The binder covers a surface made almost entirely of loops, where a tryptophan, a phenylalanine, a tyrosine and several prolines lie alongside an arginine, with a glutamate contributed by a helix. This surface belongs to a zinc finger CHCC-type domain-containing protein from Pseudomonadota.

The target sequence, possibly one domain of the protein: MSHPKTNLTPNDKKLCEVKQADLPLHCPLPGTSLWNSHPRVFLPINETKNGRIRCPYCGTEYVLTDHASQAA

The starting design, an 80-residue helical minibinder: SMSPKEIVAKVRPYNKEALAKARKLVKAGGSDDDKDALMEEYQNKVENKVMPGMSESEKYIASLALMALHRAMKAIAANS

In silico complex, binder last:
């Protein structure tokens, strides 16, 4: 398990860079109270065409920096 | 692979049980720490008993069902 670096973007948008080794991806990242934030949402970032996915709860965007298209 | 309807059906018994416990917890004056523990309990149950064997897209759908539970629990707490 890893804790990818989180960068603040202009206007408070949160962008998190992750790698294949960090999968399976969920938001929020480990160590966060689920009651006070939101339940773990598993994000199928590896199944996206562009390696990017946004949490539907908090809006954090995740970018898979070593993304590769993979056929089933 | 499972349809979204089938995935939600597998989560529903856990959501029902969790809500029954949430109603009792709120009536008894449970703390935010107690509510956090309850949410974590059912998150873990769904992850351990429903999600094994699911694709990441299927786990996403199961996660949305848990979001609905969380919203319902928050509504119960707000109306206590």
């Amino acid at each position: 398990m890893s804790h990818p670096k989180t960068n603040l973007t202009p206007n408070d948008k949160k962008l998190c860079e992750v790698k294949q080794a960090d999968l399976p991806l969920h938001c929020p990242l480990p160590g966060t109270s689920l009651w006070n934030s939101h339940p773990r949402v598993f994000l199928p970032i590896n199944e996206t065409k562009n390696g990017r996915i946004r949490c539907p709860y908090c809006g954090t965007e995740y970018v898979l920096t070593d993304h590769a298209s993979q056929a089933a | 692979s499972m349809s979204p309807k089938e995935i939600v059906a597998k989560v529903r018994p856990y959501n029902k049980e969790a809500l029954a416990k949430a109603r009792k917890l709120v009536k008894a004056g449970g703390s935010d720490d107690d509510k956090d523990a309850l949410m974590e309990e059912y998150q873990n149950k769904v992850e351990n008993k429903v999600m094994p064997g699911m694709s990441e897209s299927e786990k996403y759908i199961a996660s949305l069902a848990l979001m609905a539970l969380h919203r319902a629990m928050k509504a119960i707490a707000a109306n206590s």

All structures here are models, and every verdict on binding is computed from a modelled interface rather than measured. Each candidate is made from the running best and compared with it.

## Candidate 1: M51A

Binder Met51, on helix 2, rests against target Phe42. Shortening it to alanine is predicted to destabilize the complex, and the starting design remains the running best. No reliable pose emerges, so the new contacts are unknown, but a methyl group plausibly cannot cover the ring as methionine does.

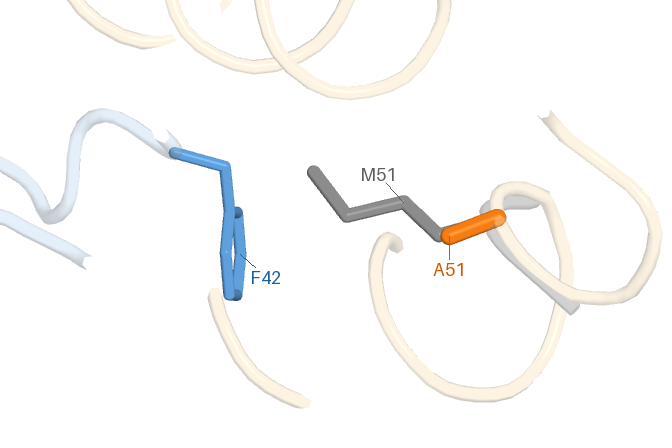
Binder edit M51A near target Phe42, with the old side chain in gray, the new in orange and the target residue in blue. These views use one predicted model apiece and draw its polar contacts as dashes; only those that persist from model to model count as bonds in the text.

## Candidate 2: E40S and E56Q

Two binder charges are removed: Glu40 forms a salt bridge with target Arg40, and Glu56 lies against target Pro44. Predicted stability is essentially unchanged, and neither edit is kept.

Ser40 only grazes target Leu34, while Gln56 keeps the proline contact. The lost salt bridge may be dispensable because binder Glu47 also pairs with that arginine.

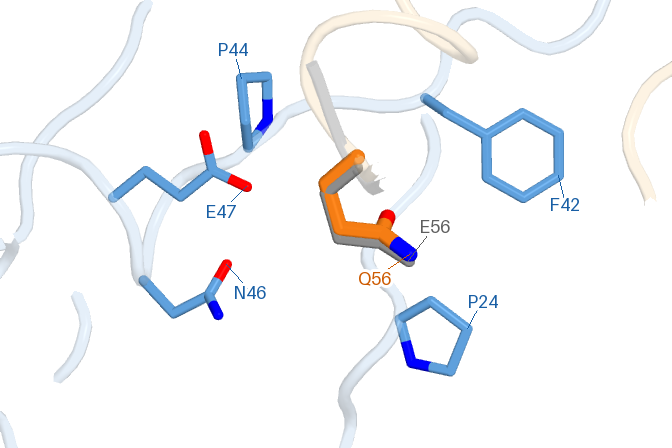
Binder edit E56Q among target Pro24, Phe42, Pro44, Asn46 and Glu47.

## Candidate 3: K35F and M67V

Binder Lys35 lies along target Trp35, and binder Met67, on helix 3, touches target Val41 and Tyr57. These edits leave the complex about as stable in the prediction, so the running best stands.

Phe35 still meets the tryptophan, and Val67 keeps Tyr57 while trading Val41 for target Pro39. Binder Asp36 loses its packing against target Ser33. One set of nonpolar contacts seems to replace another of similar worth.

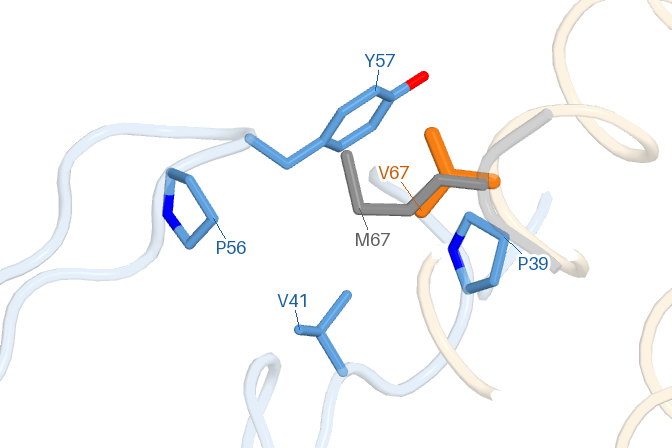
Binder edit M67V with target Pro39, Val41, Pro56 and Tyr57.

## Candidate 4: Q43R and R71K

Binder Gln43 touches target Leu34 and Arg40 and hydrogen-bonds to the latter's backbone, while binder Arg71 just brushes target Tyr57. The pair of edits is predicted to destabilize the complex and is dropped.

The model cannot place this binder with confidence. An arginine at position 43 might lose the backbone bond and repel target Arg40, though its effect cannot be separated from that of R71K.

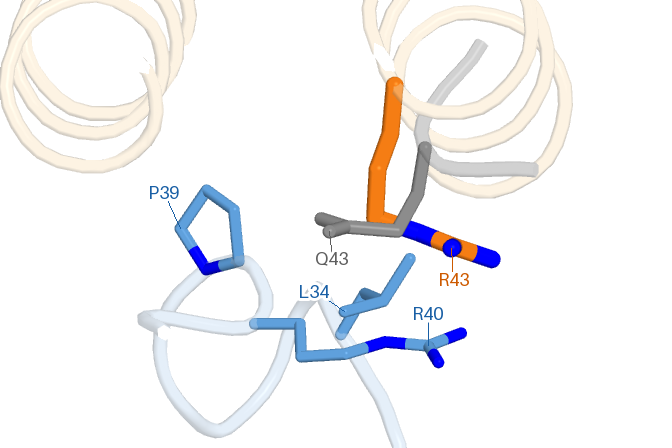
Binder edit Q43R beside target Leu34, Pro39 and Arg40.

## Candidate 5: A22F and D36E

Binder Ala22, on helix 1, has no consistent target contact. Binder Asp36 hydrogen-bonds to target Ser33 and to the backbone of Leu34 and Trp35, and also leans on Ser33 and Trp35. Together the edits are predicted to stabilize the complex, and this candidate becomes the running best.

Phe22 reaches target Trp35, while binder Asp32 stops packing there. Glu36 reproduces the aspartate's contacts. Added aromatic packing is an attractive explanation, but the longer acid may also hold the loop more comfortably.

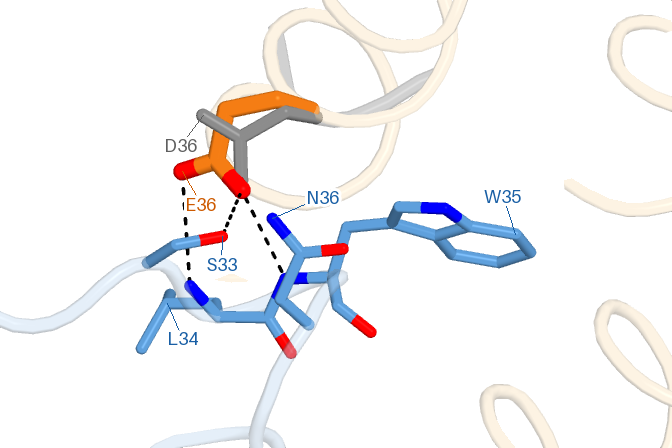
Binder edit D36E at target Ser33, Leu34, Trp35 and Asn36.

## Candidate 6: E56Q

Binder Glu56, which sits against target Pro44, now changes to its amide as a single edit. The prediction shows no appreciable change in stability, and glutamate stays.

Gln56 touches target Pro24 as well as Pro44. The negative charge appears unnecessary here, and an extra contact need not bring a gain.

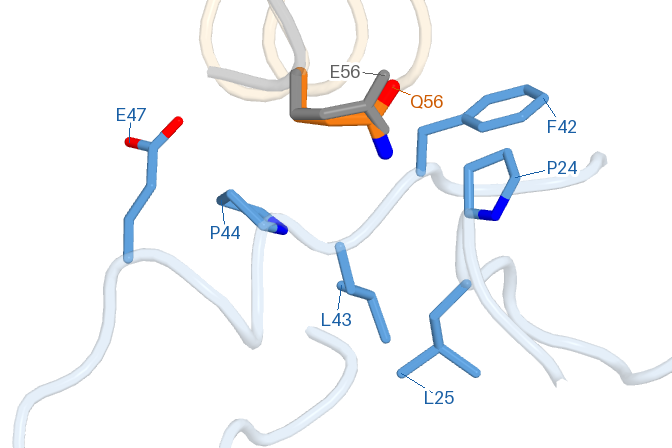
Binder edit E56Q with target Pro24, Leu25, Phe42, Leu43, Pro44 and Glu47.

## Candidate 7: L66G

Binder Leu66, on helix 3, makes only glancing contact with target Pro39. Removing its side chain is predicted to stabilize the complex, so Gly66 is carried forward.

Glycine also just skims the proline. Binder Met39 gains contact with target Trp35, binder Glu36 stops packing against that residue, and binder His70 loses its hydrogen bond to the backbone of target Leu34. These shifts do not clearly explain the gain. Glycine usually costs helix stability, but less bulk may let its neighbours settle against the target.

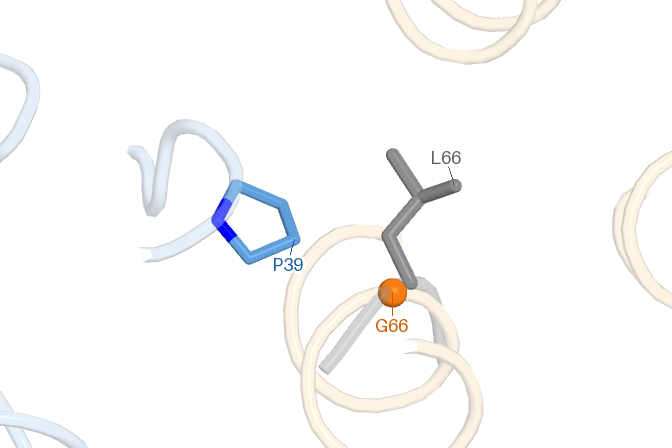
Binder edit L66G next to target Pro39.

## Candidate 8: Y60M and G66Y

Binder Tyr60 spreads across target Val41, Phe42, Leu43, Pro44 and Pro56, whereas binder Gly66 hardly reaches target Pro39. The edits are predicted to destabilize the complex strongly, and both are discarded.

Met60 loses Val41 and Leu43, Tyr66 presses on Pro39, and binder Met67 loses target Pro56. Methionine probably fills the nonpolar patch less well than a ring, and tyrosine may crowd position 66. Either or both could be responsible.

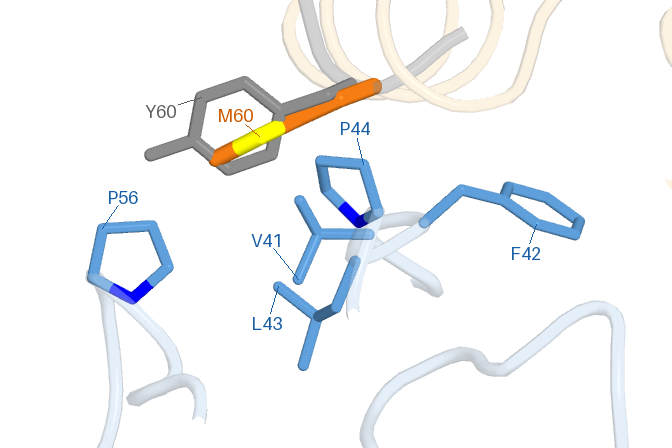
Binder edit Y60M against target Val41, Phe42, Leu43, Pro44 and Pro56.

## Candidate 9: E36D and E56R

Binder Glu36 holds target Ser33 and the backbone of Leu34 and Trp35, and binder Glu56 contacts target Pro44. Shortening the first and reversing the charge of the second is predicted to destabilize the complex greatly. The running best is unchanged.

Asp36 keeps the same bonds, but Arg56 leaves the proline for target Asn46 and Glu47. Binder Lys59 loses target Phe42, and binder Asp32 regains target Trp35. Disturbed packing around position 56 may outweigh any attraction to the target's glutamate, although the shorter acid could also contribute.

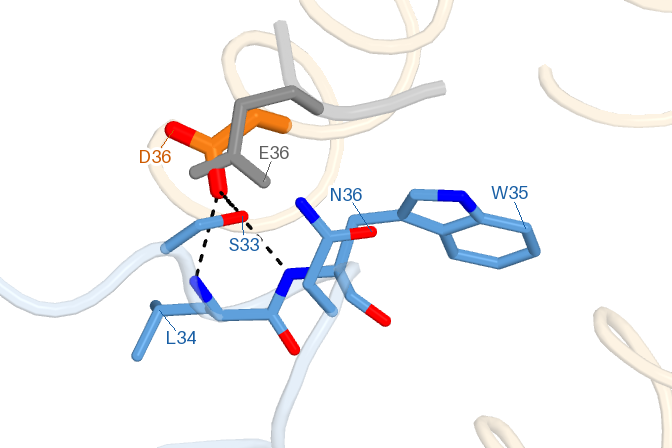
Binder edit E36D beside target Ser33, Leu34, Trp35 and Asn36.

## Candidate 10: Y42W and A68M

Neither binder Tyr42, on helix 2, nor binder Ala68, on helix 3, has a lasting contact with the target. Enlarging both is predicted to stabilize the complex, and both edits join the running best.

Trp42 now meets target Pro39, while Met68 still has no regular partner on the target. Proline stacks well on aromatic rings, so the larger indole is a plausible source of the gain. An indirect contribution from Met68 remains possible.

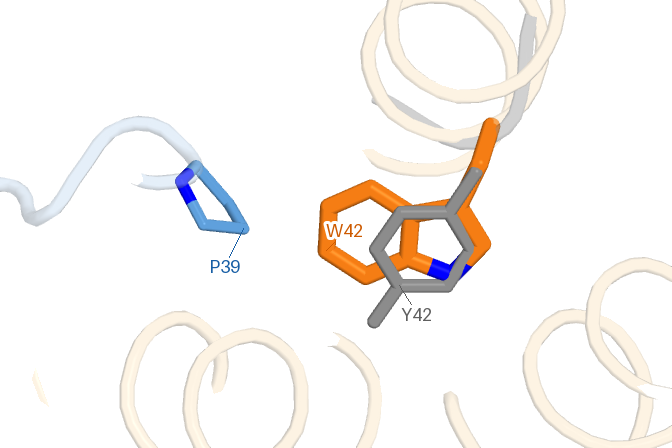
Binder edit Y42W near target Pro39.

## Candidate 11: E47I and Y60F

Binder Glu47 forms a salt bridge with target Arg40 and touches target Phe42. Binder Tyr60 covers target Val41 through Pro44, plus Pro56. This combination is predicted to destabilize the complex and is set aside.

Phe60 keeps all the tyrosine's partners, and binder Met39 gains target Leu34. Ile47 retains Phe42 but cannot pair with the arginine. The missing salt bridge is the likelier cause, though the loss of the tyrosine hydroxyl is not tested alone.

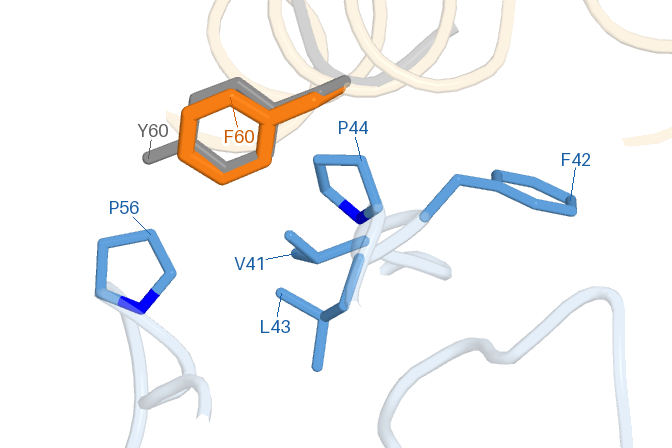
Binder edit Y60F with target Val41, Phe42, Leu43, Pro44 and Pro56.

## Candidate 12: F22I and D32G

Binder Phe22 rests on target Trp35, which binder Asp32 only brushes. The model predicts that the edits sharply destabilize the complex, and neither is retained.

Neither new residue holds a target contact. Binder Lys35 also loses the tryptophan, and binder Glu36 lets go of target Ser33. Elsewhere, binder Glu56, Ser63 and Leu64 gain contacts with target Pro24, Tyr57 and Pro56, respectively. This suggests a shifted pose, perhaps because isoleucine lacks the ring's reach or glycine loosens helix 2.

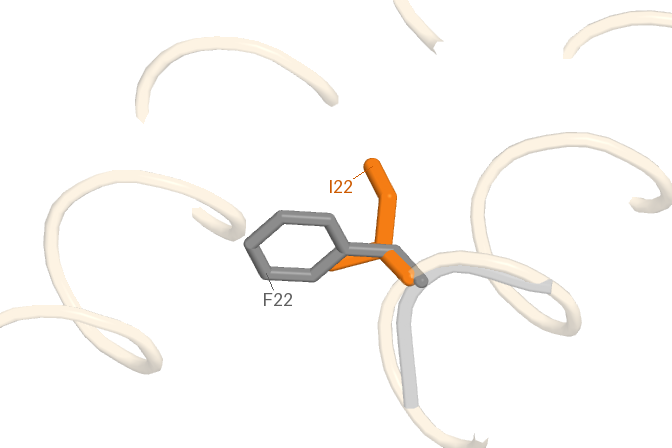
Binder edit F22I, with the old binder laid onto the new pose and no target residue near enough to draw.

## Candidate 13: Y60M and M73Y

Binder Tyr60 occupies the patch formed by target Val41 through Pro44 and Pro56, while binder Met73 touches target Trp35. A large destabilization of the complex is predicted, so the running best stays.

Tyr73 keeps the tryptophan contact, but binder His70 no longer packs there. Met60 again misses Val41 and Leu43. Two large setbacks sharing Y60M suggest that the ring matters, although each includes a second edit.

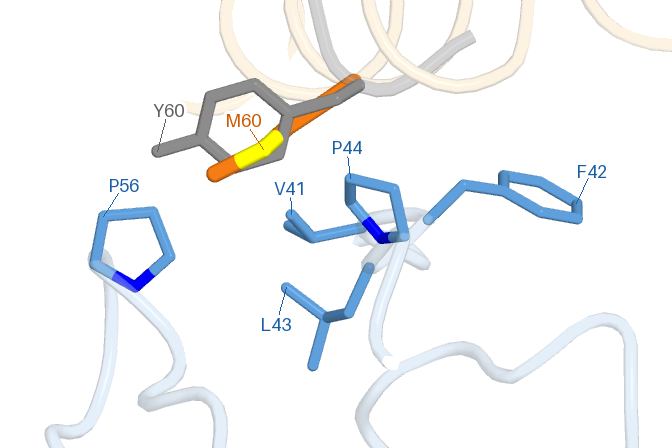
Binder edit Y60M among target Val41, Phe42, Leu43, Pro44 and Pro56.

## Candidate 14: M51Y and K59Y

Binder Met51 and Lys59 both lie against target Phe42. Turning them into tyrosines is predicted to destabilize the complex severely, and the candidate is dropped.

Tyr59 touches Phe42 and hydrogen-bonds to its backbone, but Tyr51 has no settled contact. Binder Tyr60 loses target Val41 and Leu43. Target Glu47 loses its hydrogen bond to binder Ser57 and sits near the like charge of binder Glu56. Although binder His70 regains its bond to target Leu34, the two rings seem to fit this region less well than flexible chains.

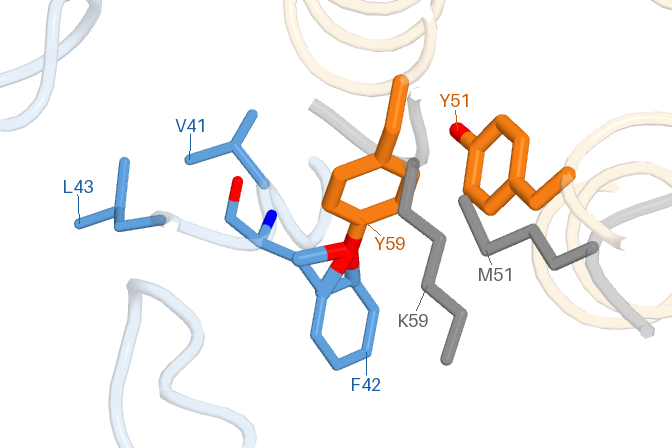
Binder edits K59Y and M51Y around target Val41, Phe42 and Leu43.

## Candidate 15: E40K and E47N

In the running best, binder Glu40 touches target Leu34, while binder Glu47 pairs with target Arg40 and contacts Phe42. Replacing both acids is predicted to destabilize the complex by a wide margin, so both glutamates remain.

Lys40 and Asn47 only graze those partners, and the salt bridge disappears, though binder His70 recovers its bond to target Leu34. As in candidate 11, losing the acid at binder position 47 probably hurts, and lysine may add repulsion near the arginine.

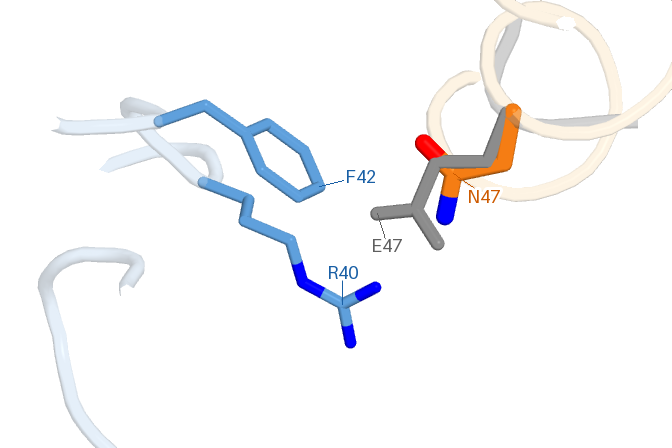
Binder edit E47N beside target Arg40 and Phe42.

## Candidate 16: E36Y and E40N

Binder Glu36 hydrogen-bonds to target Ser33 and the backbone of Leu34 and Trp35, and binder Glu40 leans on that leucine. These edits are predicted to strongly destabilize the complex and are not kept.

The pose is too uncertain to read contacts from. A bulky tyrosine probably cannot reproduce the carboxylate's hydrogen bonds to the loop, although E40N may share the cost.

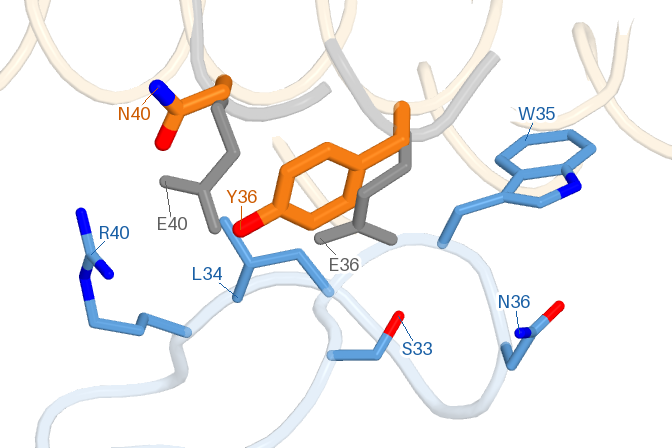
Binder edits E36Y and E40N with target Ser33, Leu34, Trp35, Asn36 and Arg40.

## What the target wants

The overall best is candidate 10, carrying A22F, D36E, Y42W, L66G and A68M. Its interface is modelled with confidence, and its complex is predicted to be far more stable than the starting one.

Its sequence: SMSPKEIVAKVRPYNKEALAKFRKLVKAGGSDDDKEALMEEWQNKVENKVMPGMSESEKYIASLAGMMLHRAMKAIAANS

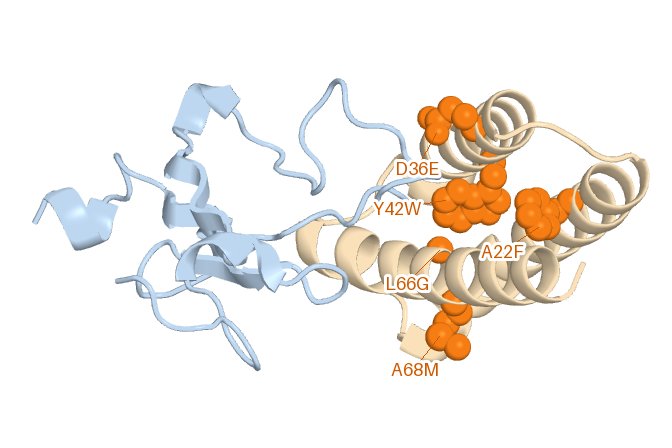
The whole final complex, with the target in pale blue, the binder in pale orange and the side chains that differ from the start as orange spheres.

The predictions favor enclosing target Trp35, with an aromatic ring at binder position 22 joining binder Lys35, Met39, His70, Met73, Lys74 and Ala77. They also favor hydrogen bonds to the target's loop backbone, supplied by an acid at binder position 36, glutamate in the best design, and by binder Gln43, Ser63, His70 and Lys74.

Near target Pro39, the favored binder has tryptophan at 42, introduced together with Met68, and minimal bulk at 66, the only gain traced to a single edit. Further along, the predictions favor an acid at binder position 47 for target Arg40, flexible binder Met51 and Lys59 against target Phe42, and a ring at binder position 60 across the adjoining nonpolar patch.

Neutral polar residues appear tolerable at binder positions 40 and 56, as serine and glutamine show. Bearing in mind that most edits come in pairs, the predictions favor avoiding positive charge at binder positions 40, 43 and 56, tyrosine at 36 or 66, paired tyrosines at 51 and 59, truncation at 51, and loss of the acid at 47 or the rings at 22 and 60.